Side-chain recognition between an antibody Fv and a DUF1573 protein

The target was a DUF1573 domain-containing protein from Bacteroidales: MKKQIILLVTLLLTLSLNAGSGKAKITFDSPRYDFGYIQESKGNVTHAFEFTNSGNAPLIIIDTRSTCGCTASHFTKEPIAPKGKGKIVVNFNPEGRPGTFRKEVKVYTNASKAAVKLIIEGVVVPKKQ

The starting binder was an antibody Fv: VH: QVQLQESGPGLVKPSETLSLTCTVSGFSPSDLGVHWVRQAPGKGLEWLGVIILSEYTEYNTPFTSRLTISVDTSKNQFSLKLSSVTAADTAVYYCARFRLSEKDHWGQGTLVTVSS VL: EIVLTQSPDFQSVTPKEKVTITCRASQSVDDYLHWYQQKPDQSPKLLIKHADELESGIPSRFSGSGSGTDFTLTINSLEAEDAATYYCQQTLQIQFTFGQGTKLEIK

Folding the sequences together gives this model.
């Protein structure tokens, strides 16, 4: 029992040291998405930004932040192993926003101090009066 | 690839209706917006209007009483009609597709002269 | 209607010089301001989108800056082939507008 606990702890410490010696890296397939023309009256639109951990240590998505309340996002919560994939799902509410939009979502990760910027854009076609 | 080409008569008499066609390929007319822009000789670019999703139209304010933009999706053709023309309507007329995230596409333009 | 006013209307310039063209919007257009080049008998050609994003295939001597109401197009070392008319365009509204144009000629 004591030897099994010591071996397990040693194994966990070894894994932590190996992970800490490497570096996570987030690479998006495409960090920009154009919704094209969307109708104001047809509700929210959604896009999933797919990414790969292109580094050699576990990638963690810490948080996402958007520039307005019209934009919401959620993300893969689990650590992403090297070569693993995840996504940031972004929703946009076109209500009350006819015309052109370009909104930024900042993605904070353990891969760097700077946030990664994702862009959604398009043109909201107004409601009929 | 996306392509647009304007066609129509090069000469129109005053007070008559200017009628142009824009033939498109490389995209579905029902999925996009096509804009019309004109340029009088020696003058700047003037946005005329757009048809979006084959049904929503928006016109530049001075033209709302004279301008009609429409689409025939079965022929991949957009149409511009400008009624009651004068010499001031002499211009090169372009149809164009604008995308915010990608390059735009313009037709080559067609000169329409309004003259007796 | 958002009015775009360019300055200057016309400029005669020597090759290799730096050229600056300005565009002022009557109200904020955020970064929905784009720059076009038009040579005689040609369709307009997009140079810069979203105020400062150089379009693919455009020489790096072209750059753009600004946001809100005040925008600048810069040509850092003018080439003879840059003789053209330049337009700014706003796309914030579905009703687009263009600036009146700036004509550059080579001395």
């Amino acid at each position: 029992m004591k030897k099994q606990i010591i071996l397990l702890v040693t194994l966990l410490l070894t894994l932590s040291l190996n992970a800490g010696s490497g570096k996570a890296k987030i690479t998006f397939d495409s960090p920009r998405y154009d919704f094209g023309y969307i109708q104001e009256s047809k509700g929210n639109v959604t896009h999933a930004f797919e990414f790969t951990n292109s580094g050699n240590a576990p990638l963690i998505i810490i948080d996402t932040r958007s520039t307005c309340g019209c934009t919401a996002s959620h993300f893969t919560k689990e650590p992403i192993a090297p070569k693993g994939k995840g996504k940031i799902v972004v929703n946009f509410n076109p209500e009350g926003r006819p015309g052109t939009f370009r909104k930024e979502v900042k993605v904070y990760t353990n891969a760097s101090k700077a946030a990664v910027k994702l862009i959604i854009e398009g043109v909201v076609v107004p409601k009929k009066q | 690839q996306v392509q647009l080409q304007e066609s129509g008569p090069g000469l129109v008499k005053p007070s008559e209706t200017l009628s142009l066609t824009c033939t498109v390929s490389g995209f579905s007319p029902s999925d996009l917006g096509v804009h019309w822009v004109r340029q009088a000789p020696g003058k700047g670019l003037e946005w005329l209007g757009v048809i979006i999703l084959s049904e929503y139209t928006e016109y530049n304010t001075p033209f709302t009483s004279r301008l009609t933009i429409s689409v025939d999706t079965s022929k991949n053709q957009f149409s511009l009609k400008l009624s009651s023309v004068t010499a001031a309507d002499t211009a090169v007329y372009y149809c164009a597709r604008f995308r915010l995230s990608e390059k735009d596409h313009w037709g080559q333009g067609t000169l329409v002269t309004v003259s007796s | 209607e958002i009015v775009l006013t360019q300055s200057p209307d016309f400029q005669s310039v020597t090759p290799k010089e730096k050229v600056t063209i300005t565009c002022r919007a009557s109200q904020s257009v955020d970064d929905y301001l784009h720059w076009y080049q038009q040579k005689p008998d040609q369709s307009p050609k997009l140079l810069i989108k979203h105020a400062d994003e150089l379009e693919s295939g455009i020489p790096s001597r072209f750059s753009g800056s600004g946001s809100g109401t005040d925008f600048t197009l810069t040509i850092n070392s003018l080439e003879a082939e840059d003789a053209a008319t330049y337009y700014c365009q706003q796309t914030l509204q579905i009703q687009f507008t263009f600036g009146q144009g700036t004509k550059l000629e080579i001395k």

Every structure and binding outcome described here was predicted by computation, and none was measured. Binder residues carry the prefix H: or L: for the heavy or light chain and are numbered sequentially along each chain, not by an antibody scheme. Target residues have no prefix.

The site consisted mainly of strands and their adjoining loops. H:Ile52 and H:Leu53 in CDR-H2 lay against Tyr37, which formed a hydrogen bond with H:His35. Nearby, H:Glu55 hydrogen-bonded to Gln39, and H:Tyr56 covered Val125 and Pro126. CDR-H3 engaged Asp34 through H:Arg99 and H:Ser101, and set H:Leu100 against Thr100 and the stretch from Glu121 to Val123. The light chain gathered around Thr100 and Arg102. Each step below was compared with the reference, the best design up to that point, which was initially the starting Fv.

Step 1 changed L:glutamine 95 to proline, and predicted affinity fell. This CDR-L3 glutamine had made no consistent contact with the target, yet the variant could not be placed reliably on the site. Proline restricts the backbone and removes an amide hydrogen, so it may have disturbed the loop that presented L:Thr91, L:Leu92 and L:Ile94 to the target.

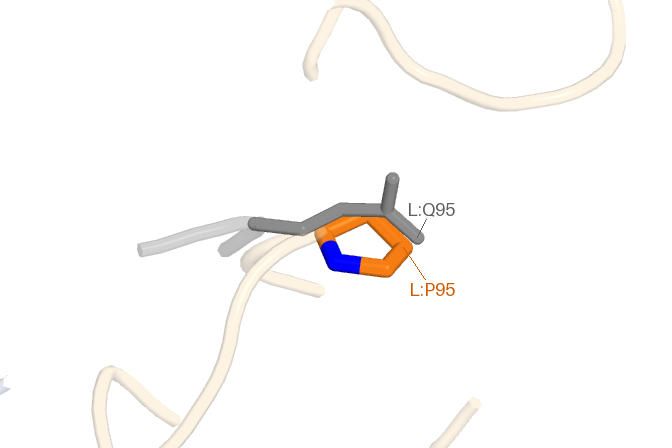
L:glutamine 95 to proline is overlaid on the reference pose, with the old side chain gray and the new one orange; target residues, blue in other close-ups, are too distant to appear. Each close-up shows one of several predicted models, with close polar atoms joined by dashes; the description keeps to bonds found in a majority of the models.

In step 2, H:glycine 33 to isoleucine was predicted to impair binding. The glycine, in CDR-H1, had just grazed Tyr37, and its replacement left no dependable model of the complex. A branched side chain probably needed more room than was available beside the target's ring.

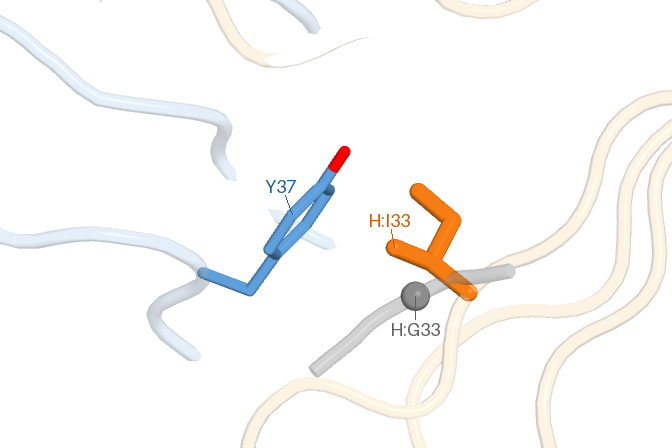
H:glycine 33 to isoleucine is shown with target Tyr37.

Step 3, L:glutamate 53 to tyrosine, was predicted to be tolerated, without a gain that would replace the reference. The CDR-L2 glutamate had formed a salt bridge with Arg102, whereas the tyrosine found no lasting partner. That bridge appeared dispensable, perhaps because L:Asp31, L:Tyr32 and L:His50 also engaged the arginine.

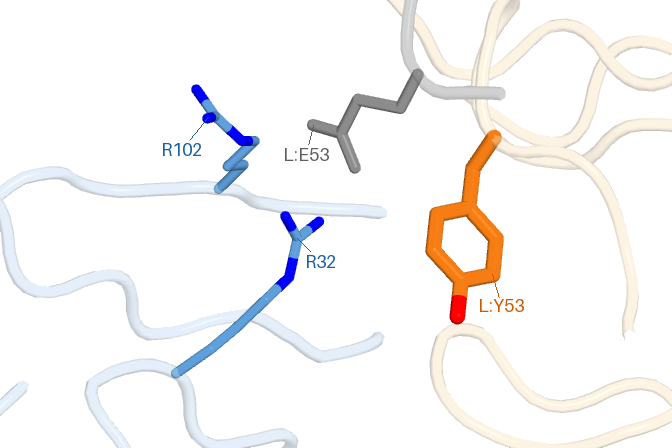
L:glutamate 53 to tyrosine is shown with target Arg32 and Arg102.

Step 4 combined H:aspartate 31 to leucine with H:histidine 35 to tryptophan, and predicted affinity was lower. Within CDR-H1, the aspartate had only brushed Tyr37, while the histidine had hydrogen-bonded to it. The variant's position on the target was uncertain. A bulky indole in place of the histidine was a plausible cause, but the effects of the two edits could not be separated.

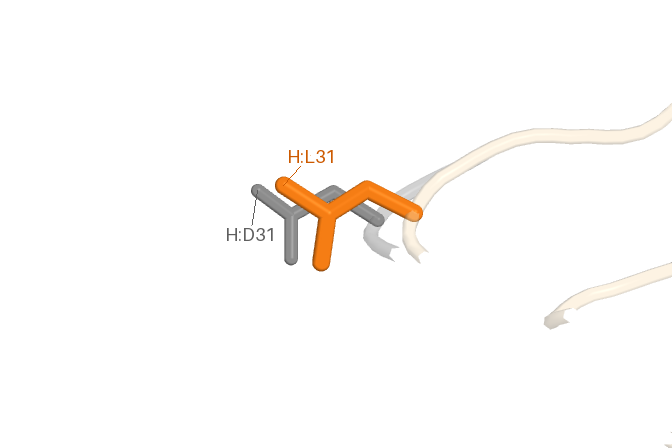
H:aspartate 31 to leucine is shown, with no target residue near enough to draw.

Changing L:leucine 92 to glycine in step 5 left predicted affinity about level, and the leucine was retained. It had joined CDR-L3 to Thr100 by a hydrogen bond between the two backbones, whereas glycine made only glancing contact with Gly99 and Thr100. The small consequence suggested that the leucine side chain contributed little.

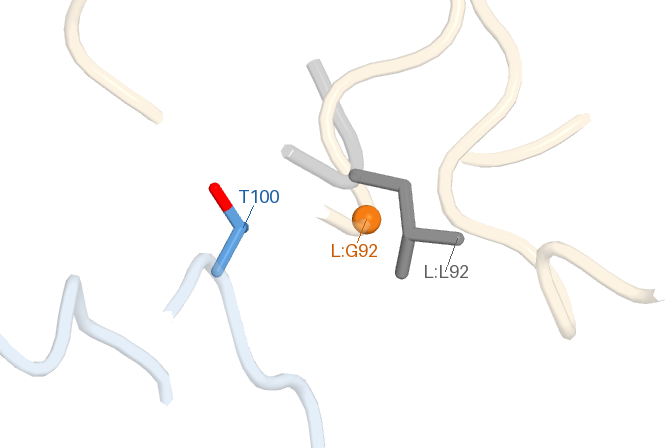
L:leucine 92 to glycine is shown with target Thr100.

In step 6, H:leucine 53 to tyrosine was predicted to be damaging. The leucine had rested against Tyr37 and Gln39, and no convincing bound arrangement emerged with tyrosine. The longer, rigid ring may have fitted poorly on a surface that accommodated a compact aliphatic group.

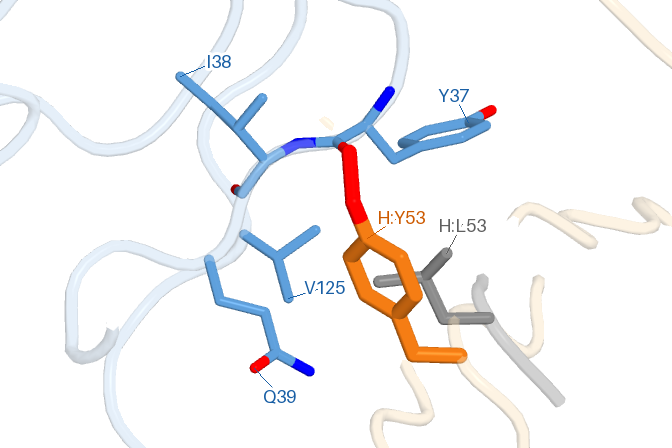
H:leucine 53 to tyrosine is shown with target Tyr37, Ile38, Gln39 and Val125.

Step 7 changed H:isoleucine 52 to methionine, and predicted affinity fell. Isoleucine had packed against Tyr37, but the methionine variant gave no trustworthy binding geometry. Both residues are hydrophobic, so the difference probably lay in shape, with a firm, branched side chain serving better than a flexible, linear one. The starting Fv was still the reference.

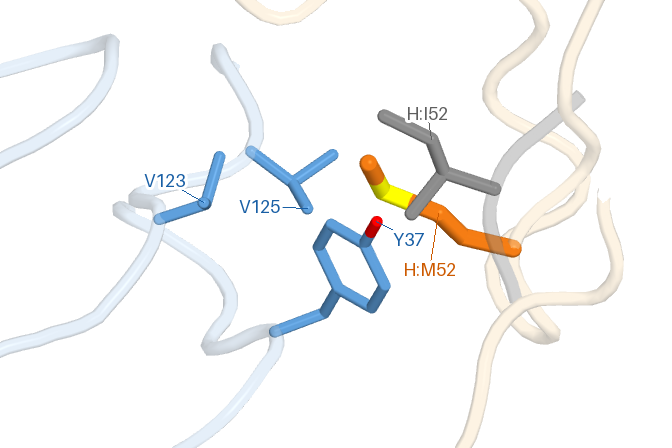
H:isoleucine 52 to methionine is shown with target Tyr37, Val123 and Val125.

With H:leucine 32 to aspartate in step 8, predicted affinity rose sharply, and the variant became the reference. Old and new residues alike made only marginal contact with Tyr37, so direct contact did not explain the gain. Elsewhere, H:Ser101 acquired a hydrogen bond from its backbone to Asp34. A small, charged residue in CDR-H1 may have helped the neighboring CDR-H3 settle against the target.

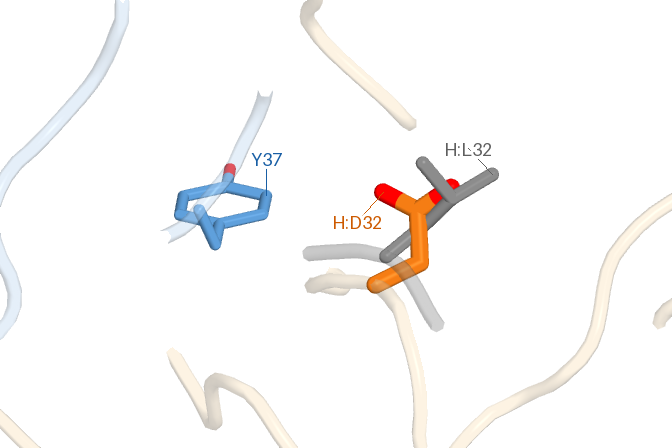
H:leucine 32 to aspartate is shown with target Tyr37.

Step 9, H:tyrosine 56 to methionine, was predicted to impair binding and was not kept. Tyrosine had spanned Val125 and Pro126, whereas methionine reached only the valine. Aromatic rings often stack well on proline, and the loss of that contact was a likely cause.

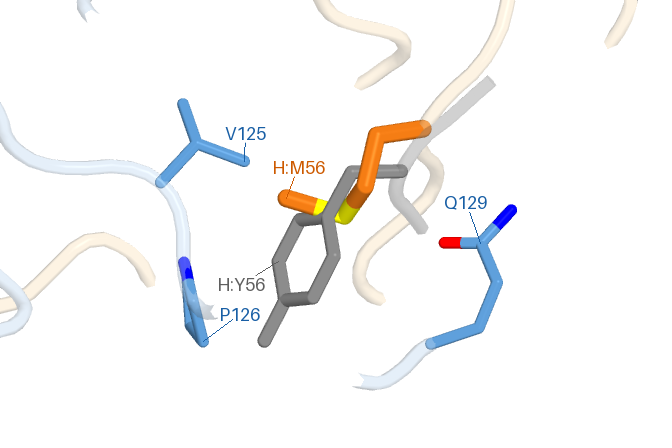
H:tyrosine 56 to methionine is shown with target Val125, Pro126 and Gln129.

Step 10 paired L:aspartate 31 to glutamate with L:threonine 91 to isoleucine. Predicted affinity was higher, and both edits entered the reference. In CDR-L1, the aspartate's salt bridge with Arg102 gave way to a faint contact from the glutamate. In CDR-L3, isoleucine preserved the backbone hydrogen bond to Thr100. These contacts did not account for the gain, and neither edit could be credited alone.

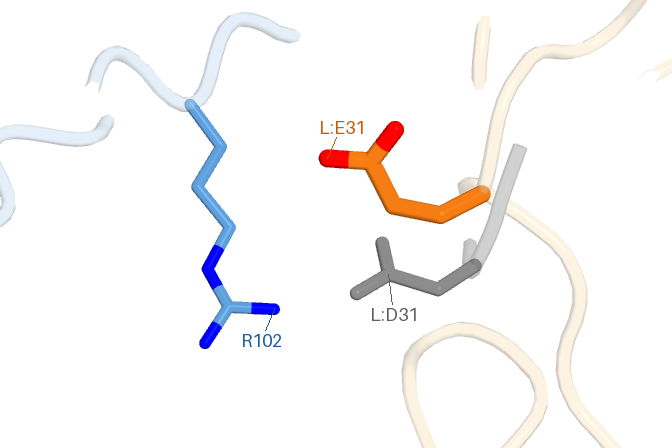
L:aspartate 31 to glutamate is shown with target Arg102.

In step 11, H:glycine 33 to tryptophan made predicted affinity fall steeply, and the reference stood. Where glycine had lightly touched Tyr37, the largest side chain yielded no reliable complex. Together with the isoleucine variant, this suggested that the position had little space for added bulk.

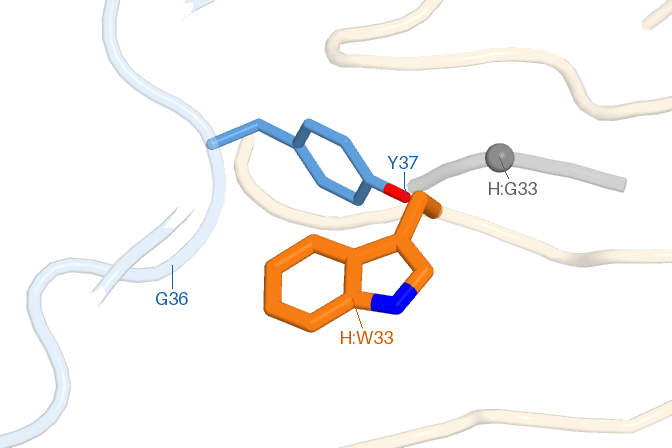
H:glycine 33 to tryptophan is shown with target Gly36 and Tyr37.

Step 12, L:aspartate 30 to serine, was predicted to be neutral and was not carried forward. Neither residue held a steady contact with the target. Although it adjoined L:Glu31 in CDR-L1, this negative charge seemed to matter little.

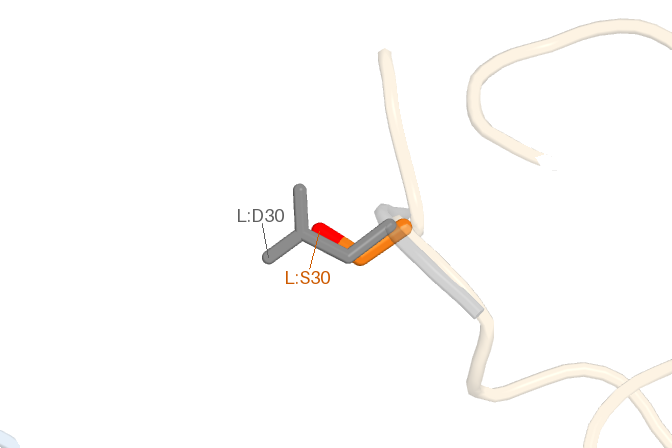
L:aspartate 30 to serine is shown, with no target residue within drawing range.

After H:threonine 57 to glutamine in step 13, predicted affinity was essentially unchanged, and threonine stayed. This CDR-H2 position followed H:Tyr56, but neither polar side chain engaged the target consistently, which probably explained the indifference.

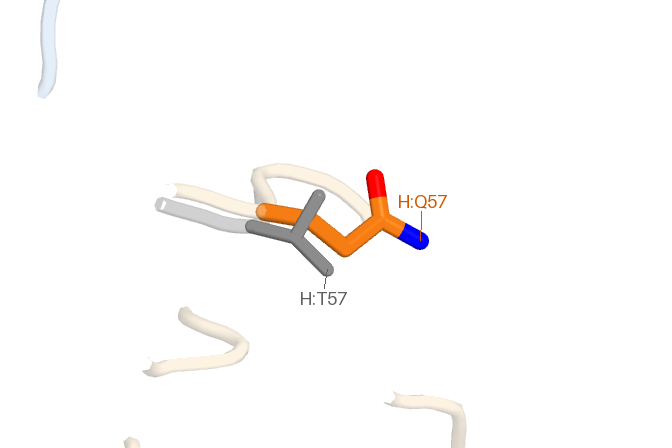
H:threonine 57 to glutamine is shown, with no target residue close enough to include.

Step 14, L:tyrosine 32 to leucine, was predicted to be advantageous and gave a new reference. The CDR-L1 tyrosine had lain against Thr100, Phe101 and Arg102 and hydrogen-bonded to the backbone of Arg102. Leucine kept only the packing with Thr100 and Arg102, while H:Leu100 lost its contact with Val123. The smaller side chain may have allowed a less strained fit, although the contacts alone did not explain the improvement.

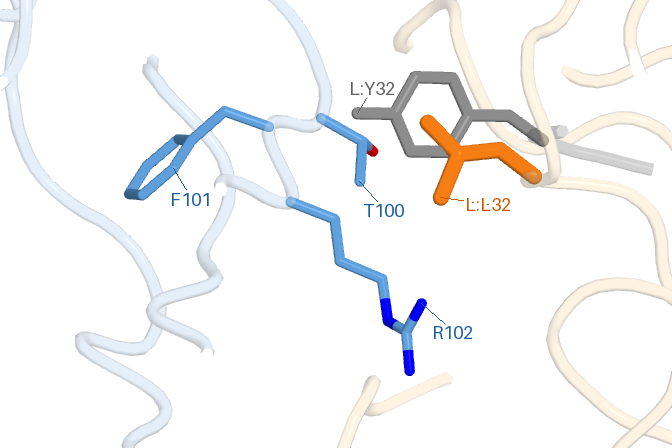
L:tyrosine 32 to leucine is shown with target Thr100, Phe101 and Arg102.

The best design of the series carried H:Asp32, L:Glu31, L:Leu32 and L:Ile91, with a confidently modelled interface and a predicted affinity far higher than at the start: VH: QVQLQESGPGLVKPSETLSLTCTVSGFSPSDDGVHWVRQAPGKGLEWLGVIILSEYTEYNTPFTSRLTISVDTSKNQFSLKLSSVTAADTAVYYCARFRLSEKDHWGQGTLVTVSS VL: EIVLTQSPDFQSVTPKEKVTITCRASQSVDELLHWYQQKPDQSPKLLIKHADELESGIPSRFSGSGSGTDFTLTINSLEAEDAATYYCQQILQIQFTFGQGTKLEIK

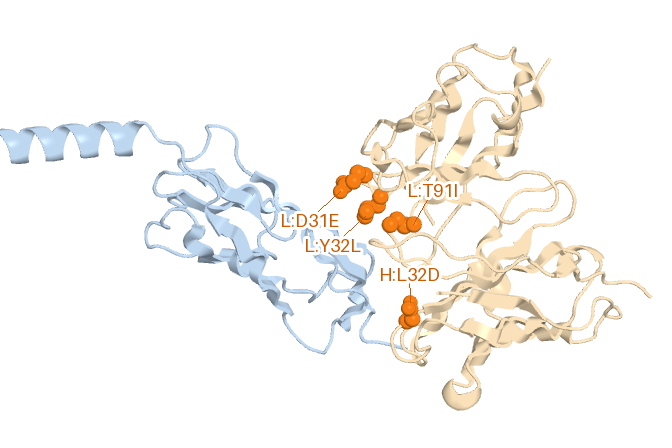
The whole final complex is shown with the target pale blue, the binder pale orange and the side chains that differ from the start as orange spheres.

Overall, the predictions favored branched aliphatic residues against Tyr37, supplied by H:Ile52 and H:Leu53, with glycine at H:33 and aspartate in preference to leucine at H:32. They also favored an aromatic ring at H:56, which in the final model covered Val125, Pro126 and Lys128. Hydrophobic packing by H:Leu100 and L:Ile94, and hydrogen bonds from H:Glu55 to Gln39 and H:Ser101 to Asp34, also carried the interface, although those positions were never varied.

On the light chain, the preferred arrangement held Thr100 through the backbones of L:Ile91 and L:Leu92, with leucine favored over tyrosine at L:32. Arg102 lay against L:Leu32 and L:His50 and, in the final model, formed salt bridges with L:Glu31 and L:Glu53, the latter also pairing with Arg32. The substitutions tried at L:30, L:53, L:92 and H:57 were predicted to be tolerated. The predictions argued against proline at L:95, methionine at H:52 or H:56 and, most consistently, added bulk around Tyr37.